The target is a bacterial FCP1 homology domain-containing protein: MDKKPRRHPELDSGSSIDSRFRGNDSKEGMTKPTVLLDVDNTIFDREAVRKIEGKLIDANYGNGAGRRFRQIIEEVRKDVGWGDIKEASIRFARERGSSDYASALAVFLELPFSQYWRPHAKELVEYLAANFNLIIFSDGDDTFQKEKIEKLGLYKKAREVIISRSKIELFFGFSKKYHGKLIIIDDRPKVIEEAKRLLGNVITIWIKHGRHAQGYERVNADLETTDLKEVVQYLKSNHSKDY

The starting nanobody, numbered sequentially along its chain, is: EVQLVESGGGLVQAGDSLRLSCTASGRTSSIFLTAWFRQAPGKEREFVSVIISFLGKTDYADSVRGRFSISADSAKNTVYLQMNSLKPEDTAVYYCAVSNILSKDSLGDPDYYDHWGQGTQVTVSS

Predicted structure:
């Protein structure tokens, strides 16, 4: 017989550890539905930001440099499995005869993230944080996503933040970790499809945005919308609590 | 994917100080939390301290608050536990652990930590 590490009374009675992190936490957080909220192209306009990244690199390094940087990101992705922007910055600097990778990296870390909220996204996040166990669930480069999530103020709003290299691989663990109803909000059709297949008690909300929506007739989500206000309306009508 | 090496343990007298180090390698950019736990003979593993390096936030078990201090040197991928005013009851194997998930609940729960070091012995004689 192994240990019983999930004895909630001990964790609750040891609340001195948790008290510094209990901002707006409710005593009913253990019974609220859990929302797994995607960031890029769901609440944050990653496509719009991508367009300015190349221009900012060009402004600092000359015409064509942004295109070359993007090529280097793809070379890094092929070599190490993800688009590591620090490694890309190092390679970019090196091929230009420099050891100064920090200048190129800073372009990405100093992007004006807060200007690129999608319409009504702030209201959605406030609603979710107040009424659900909100989890930020994002794929991407660890450093870039951490900076983005920080600058958007999402660490203060979410109960948990998860940055993954493959969301789908984590779904099996989520059904065991989060009992009760799960809600997943994501722009990627494959994530929605696999959530329905791999998770039991799940509500799927597909945010139709940009090129991820092209080529898909439907993903059989419980809600499919381009409008984040509709997500709030849907949740209020179907999953709001009058306890 | 993440490997942890603890160092700095040893035998000291009550009242002495000791500094433990936990150096991470591999995908260190994925780390949200670094914590110290300890396990005395015949007892359950217990929480000591945690740091969220990129937010600059720390927390401590009540039994060590005011005596122990956790800090980080991100350039070296190293987290330190400074242990002052050591007591015989601090005798234990000390473990470094990390989590790739930032959770505001259950920071003292070993089950939230994905990777563990092998431990370093701290012995405090009276």

All structures and outcomes here come from computation, not from experiment.

The first mutant makes two CDR1 edits, S29T and F32Y. The binder's Ser29 hydrogen-bonds to the target's Asp142 and Lys146, while Phe32 rests against the target's Lys146, Tyr155, Val161 and Ile163. The result is a far poorer predicted binder, with no reliable placement on the target, so the starting sequence remains the working design. The added methyl or hydroxyl may crowd a close fit.

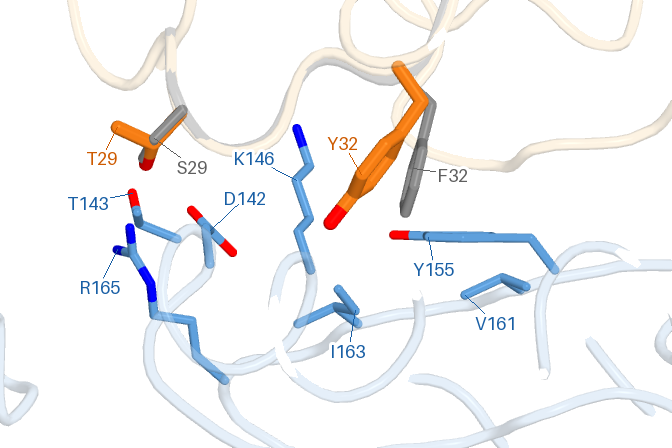
F32Y and S29T near the target's Asp142, Lys146 and Tyr155, with old side chains gray, new ones orange and target residues blue. Throughout, dashed lines are the polar contacts of just the one model drawn; the text goes by what most predictions agree on, which may be fewer bonds.

Next, F32L is paired with K104R in CDR3, where Lys104 hydrogen-bonds to the target's backbone at Tyr155, Lys156, Ala158 and Arg159. These edits are expected to hurt badly, and no dependable complex emerges. Arginine keeps the charge, but its broad, flat tip may not fit where lysine's compact amine does. Leucine could equally be responsible.

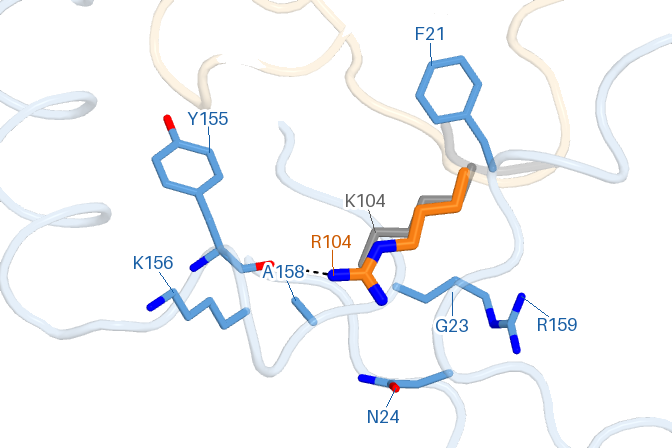
K104R beside the target's Tyr155, Lys156, Ala158 and Arg159.

T58G and Y112S alter CDR2 and CDR3. The binder's Thr58 makes a backbone hydrogen bond with the target's Arg20, and Tyr112 only grazes the target's Arg6. Predicted binding falls sharply, leaving the placement uncertain. Such modest contacts hardly explain this, though both side chains might support the nanobody's own structure.

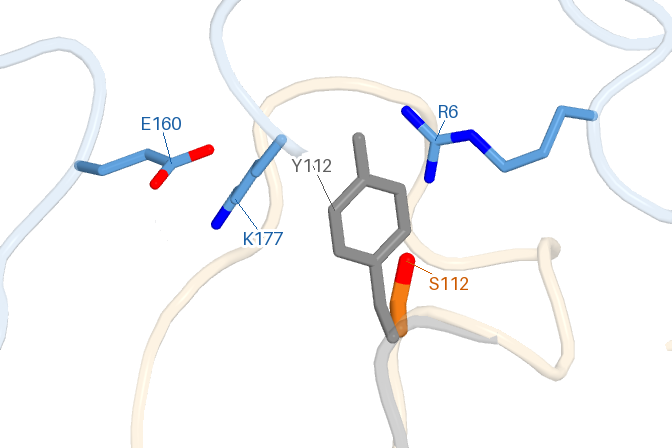
Y112S with the target's Arg6, Glu160 and Lys177.

D59E lengthens a CDR2 side chain that forms a salt bridge with the target's Arg20, and S103A changes a CDR3 serine that hydrogen-bonds to the target's Glu160. This mutant is a much poorer predicted binder and cannot be positioned with confidence. Alanine lacks the hydroxyl, and glutamate may overshoot its partner.

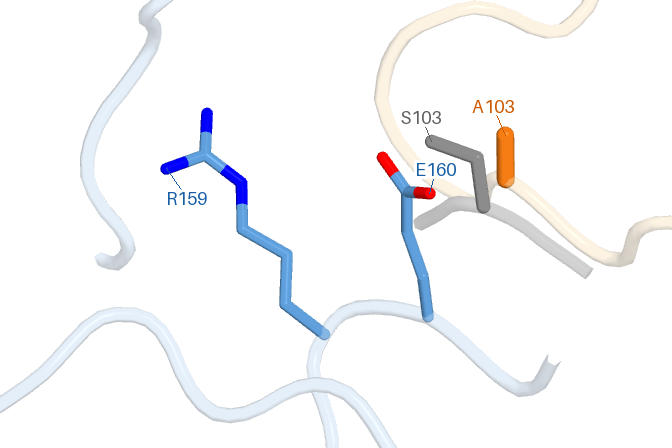
S103A next to the target's Arg159 and Glu160.

I101W and L107N replace two hydrophobic CDR3 residues, which lie against the target's Ile162 and Phe21, respectively. Together they are expected to hurt greatly, and the model finds no convincing arrangement. Tryptophan may be too bulky beside the target's strand, while polar asparagine is a poor partner for an aromatic ring.

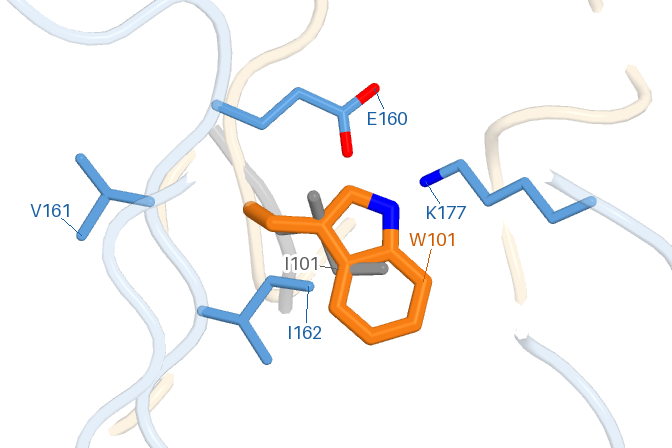
I101W by the target's Glu160, Val161, Ile162 and Lys177.

Then come R27D in CDR1 and I52L in CDR2. The binder's Arg27 forms a salt bridge with the target's Asp142 and leans on Arg165 despite their shared charge, while Ile52 brushes the target's Phe21. The prediction is far worse, with no trustworthy complex. Aspartate might suit Arg165, but it would repel Asp142, which is plausibly the greater cost.

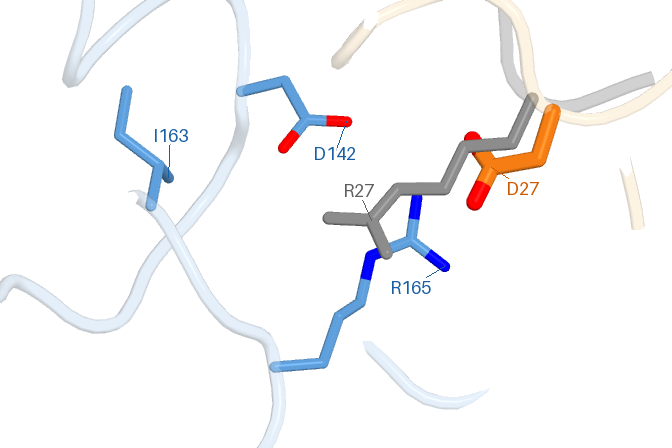
R27D near the target's Asp142, Ile163 and Arg165.

F32N changes the ring that contacts the target's Val161 and Ile163, and D109N neutralizes a CDR3 residue with no lasting target contact. The pair makes a far poorer predicted binder whose position is unresolved. A short, polar asparagine at 32 probably covers that hydrophobic patch badly.

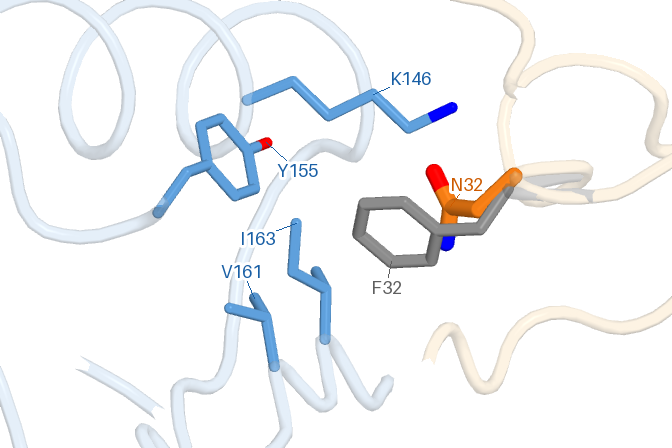
F32N facing the target's Lys146, Tyr155, Val161 and Ile163.

F32M edits the same ring, this time alongside S106R at a CDR3 serine that makes no consistent contact. This mutant is a better predicted binder and becomes the working design. Met32 keeps the target's Lys146, Val161 and Ile163 but lets go of Tyr155, and Arg106 finds no regular partner. The nanobody shifts: its Phe54 and Leu102 leave the target's Tyr155, its Lys57 arrives there, and its Lys104 settles against the target's Lys156. Flexible, unbranched methionine may adapt to this patch better than the other residues tried, although the gain belongs to both edits together.

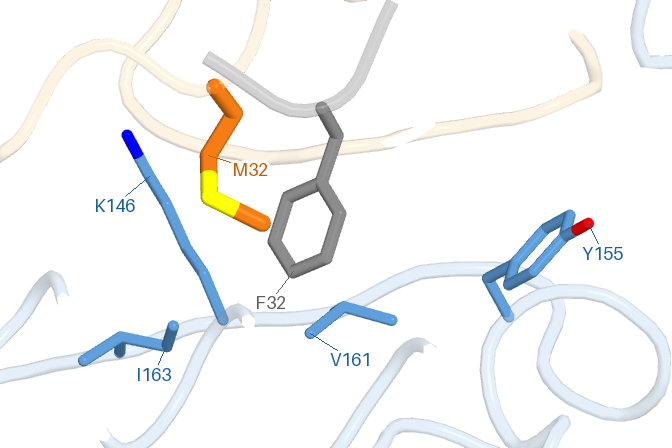
F32M among the target's Lys146, Tyr155, Val161 and Ile163.

S29Y is made alone, at the CDR1 serine that hydrogen-bonds to the target's Asp142 and Lys146. It is expected to hurt severely, and the nanobody loses any well-defined placement. With no second edit to blame, position 29 seems to need a small side chain close against the target's helix. That would also fit the earlier result with threonine.

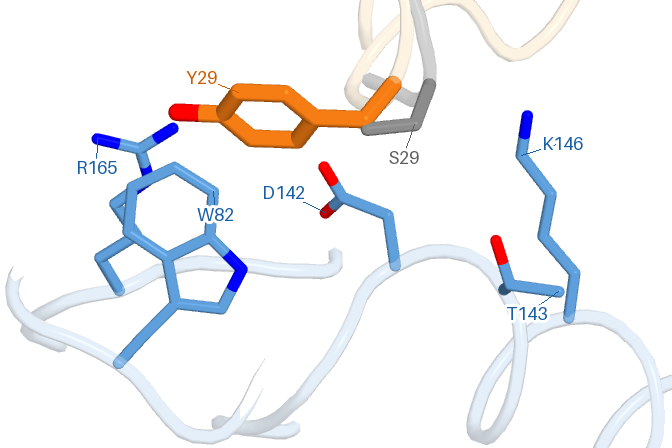
S29Y near the target's Trp82, Asp142, Thr143 and Lys146.

L102Y and D111L both fall in CDR3. The binder's Leu102 touches the target's Val161 and pairs with it through a backbone hydrogen bond, while Asp111 has no persistent contact. The edits are expected to help, and both join the working design. Tyr102 keeps the backbone pairing, spreads across the target's Tyr155, Glu160 and Val161, and hydrogen-bonds to the backbone of Tyr155. Leu111 has no steady partner here.

As the binder readjusts, its Phe54 returns to the target's Tyr155 and its Lys104 lies along Arg159. Its Met32, Lys57 and Ser103 lose their packing against Val161, Tyr155 and Glu160, respectively. The tyrosine is the likelier source of the gain, since it offers both a broad ring and a polar tip.

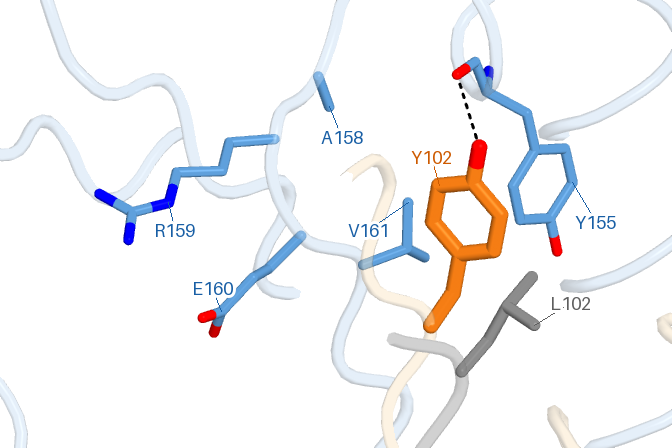
L102Y with the target's Tyr155, Glu160 and Val161.

M32E and D109H follow. The binder's Met32 now contacts the target's Lys146 and Ile163, and Asp109 still has no regular partner. Predicted binding is much poorer, and no credible complex forms. Glutamate could in principle pair with Lys146, but burying a charge beside Ile163 is probably costly.

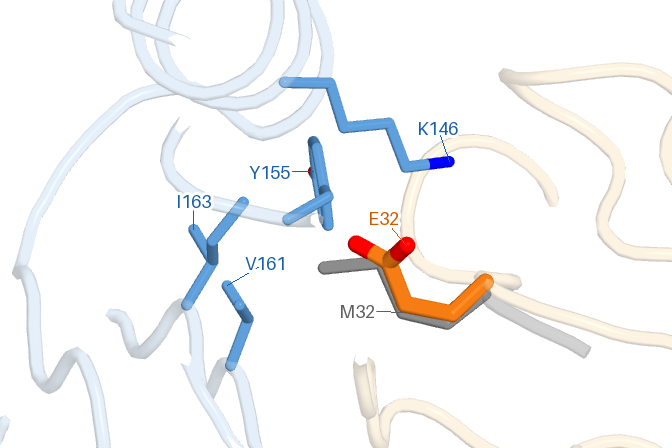
M32E near the target's Lys146, Val161 and Ile163.

Y102L undoes the tyrosine that spans the target's Tyr155, Glu160 and Val161. With it comes K104I, at the lysine that hydrogen-bonds to the backbone of the target's Lys156 and Arg159. The mutant is a poorer predicted binder. Leu102 retains only Val161, and Ile104 merely skims the target's Pro9, Phe21, Tyr155 and Arg159. The binder moves, its Phe54 leaving Tyr155 while its Met32 and Asp59 reach the target's Val161 and Ile17. Lost hydrogen bonds at both edited positions probably outweigh these additions.

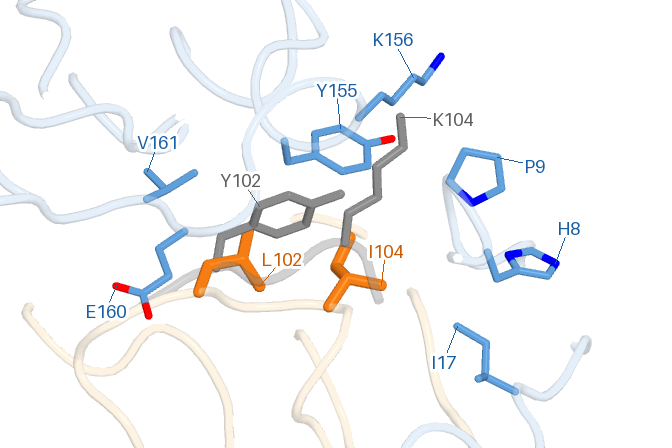
Y102L and K104I with the target's Pro9, Tyr155, Lys156 and Val161.

I101T and R106D make another CDR3 pair. The binder's Ile101 rests on the target's Glu160 and Ile162, and Arg106 sits near the like-charged Arg159 of the target. Predicted binding is essentially unchanged, so neither edit is kept. In a shifted complex, Thr101 holds Glu160 but loses Ile162. Asp106 gains a salt bridge with the target's Arg7, yet comes close to the negative Glu160. The gains and losses may simply cancel.

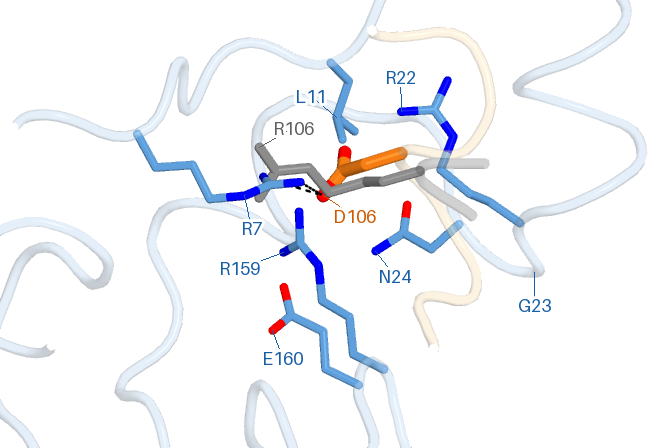
R106D with the target's Arg7, Arg159 and Glu160.

P110V, on its own, replaces a CDR3 proline that has no sustained contact with the target. The change is expected to help and is carried forward. Val110 makes only glancing contact with the target's Leu11, too little to explain the gain. The nanobody repositions, however, and in this model its Leu111 lies against the target's Arg7 and Leu11, while its Arg106 forms a salt bridge with the target's Asp25. Removing proline's backbone constraint may let the loop settle more favorably.

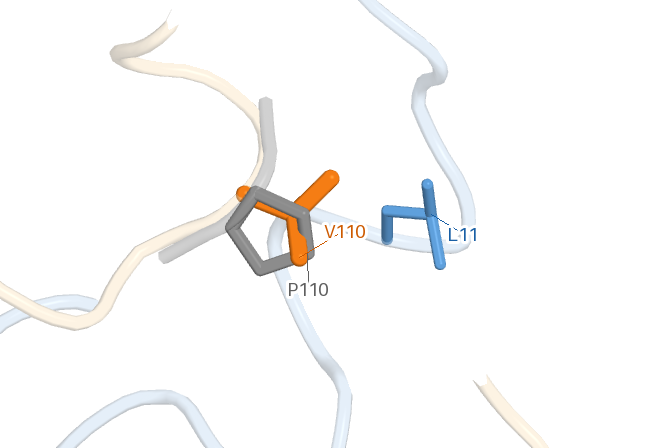
P110V beside the target's Leu11.

The best design overall carries F32M, L102Y, S106R, P110V and D111L. It is a far better predicted binder than the start, with a confidently modelled interface: EVQLVESGGGLVQAGDSLRLSCTASGRTSSIMLTAWFRQAPGKEREFVSVIISFLGKTDYADSVRGRFSISADSAKNTVYLQMNSLKPEDTAVYYCAVSNIYSKDRLGDVLYYDHWGQGTQVTVSS

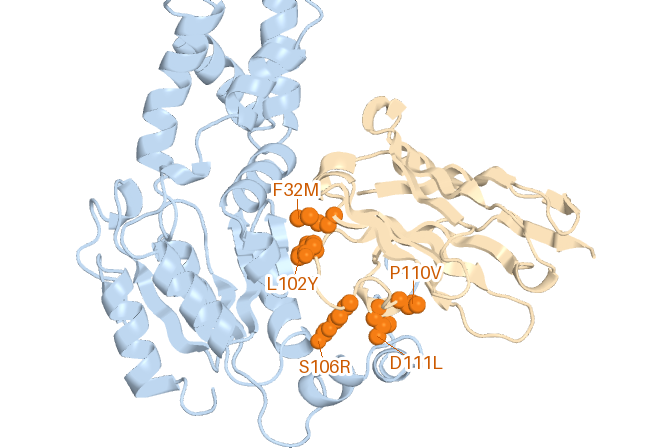
The final complex, with the target pale blue, the binder pale orange and side chains that differ from the start as orange spheres.

For this target, the predictions favor a binder that holds the helical residues Asp142, Lys146 and Tyr155 together with the neighboring Glu160 to Ile163 strand. In CDR1, that means a positive Arg27 and a small Ser29 facing Asp142, plus a flexible, hydrophobic Met32 against Lys146 and Ile163. CDR2 covers the target's Tyr155 with the nonpolar Phe54 and Leu55.

In CDR3, the favored arrangement has Tyr102 pairing with the target's strand and reaching Tyr155, Lys104 bonding to the backbone of Lys156 and Arg159, and Asp105 forming a salt bridge with Arg159. Further along, valine is preferred to proline at 110, the hydrophobic Leu111 meets the target's Leu11, and Tyr112 hydrogen-bonds to Glu160. Position 106 appears to tolerate either charge.

The clearest thing to avoid is bulk at 29. The predictions also lean against a negative charge at 27, polar or charged residues at 32, tryptophan at 101 and replacing Lys104, though each of those was tested only alongside another edit.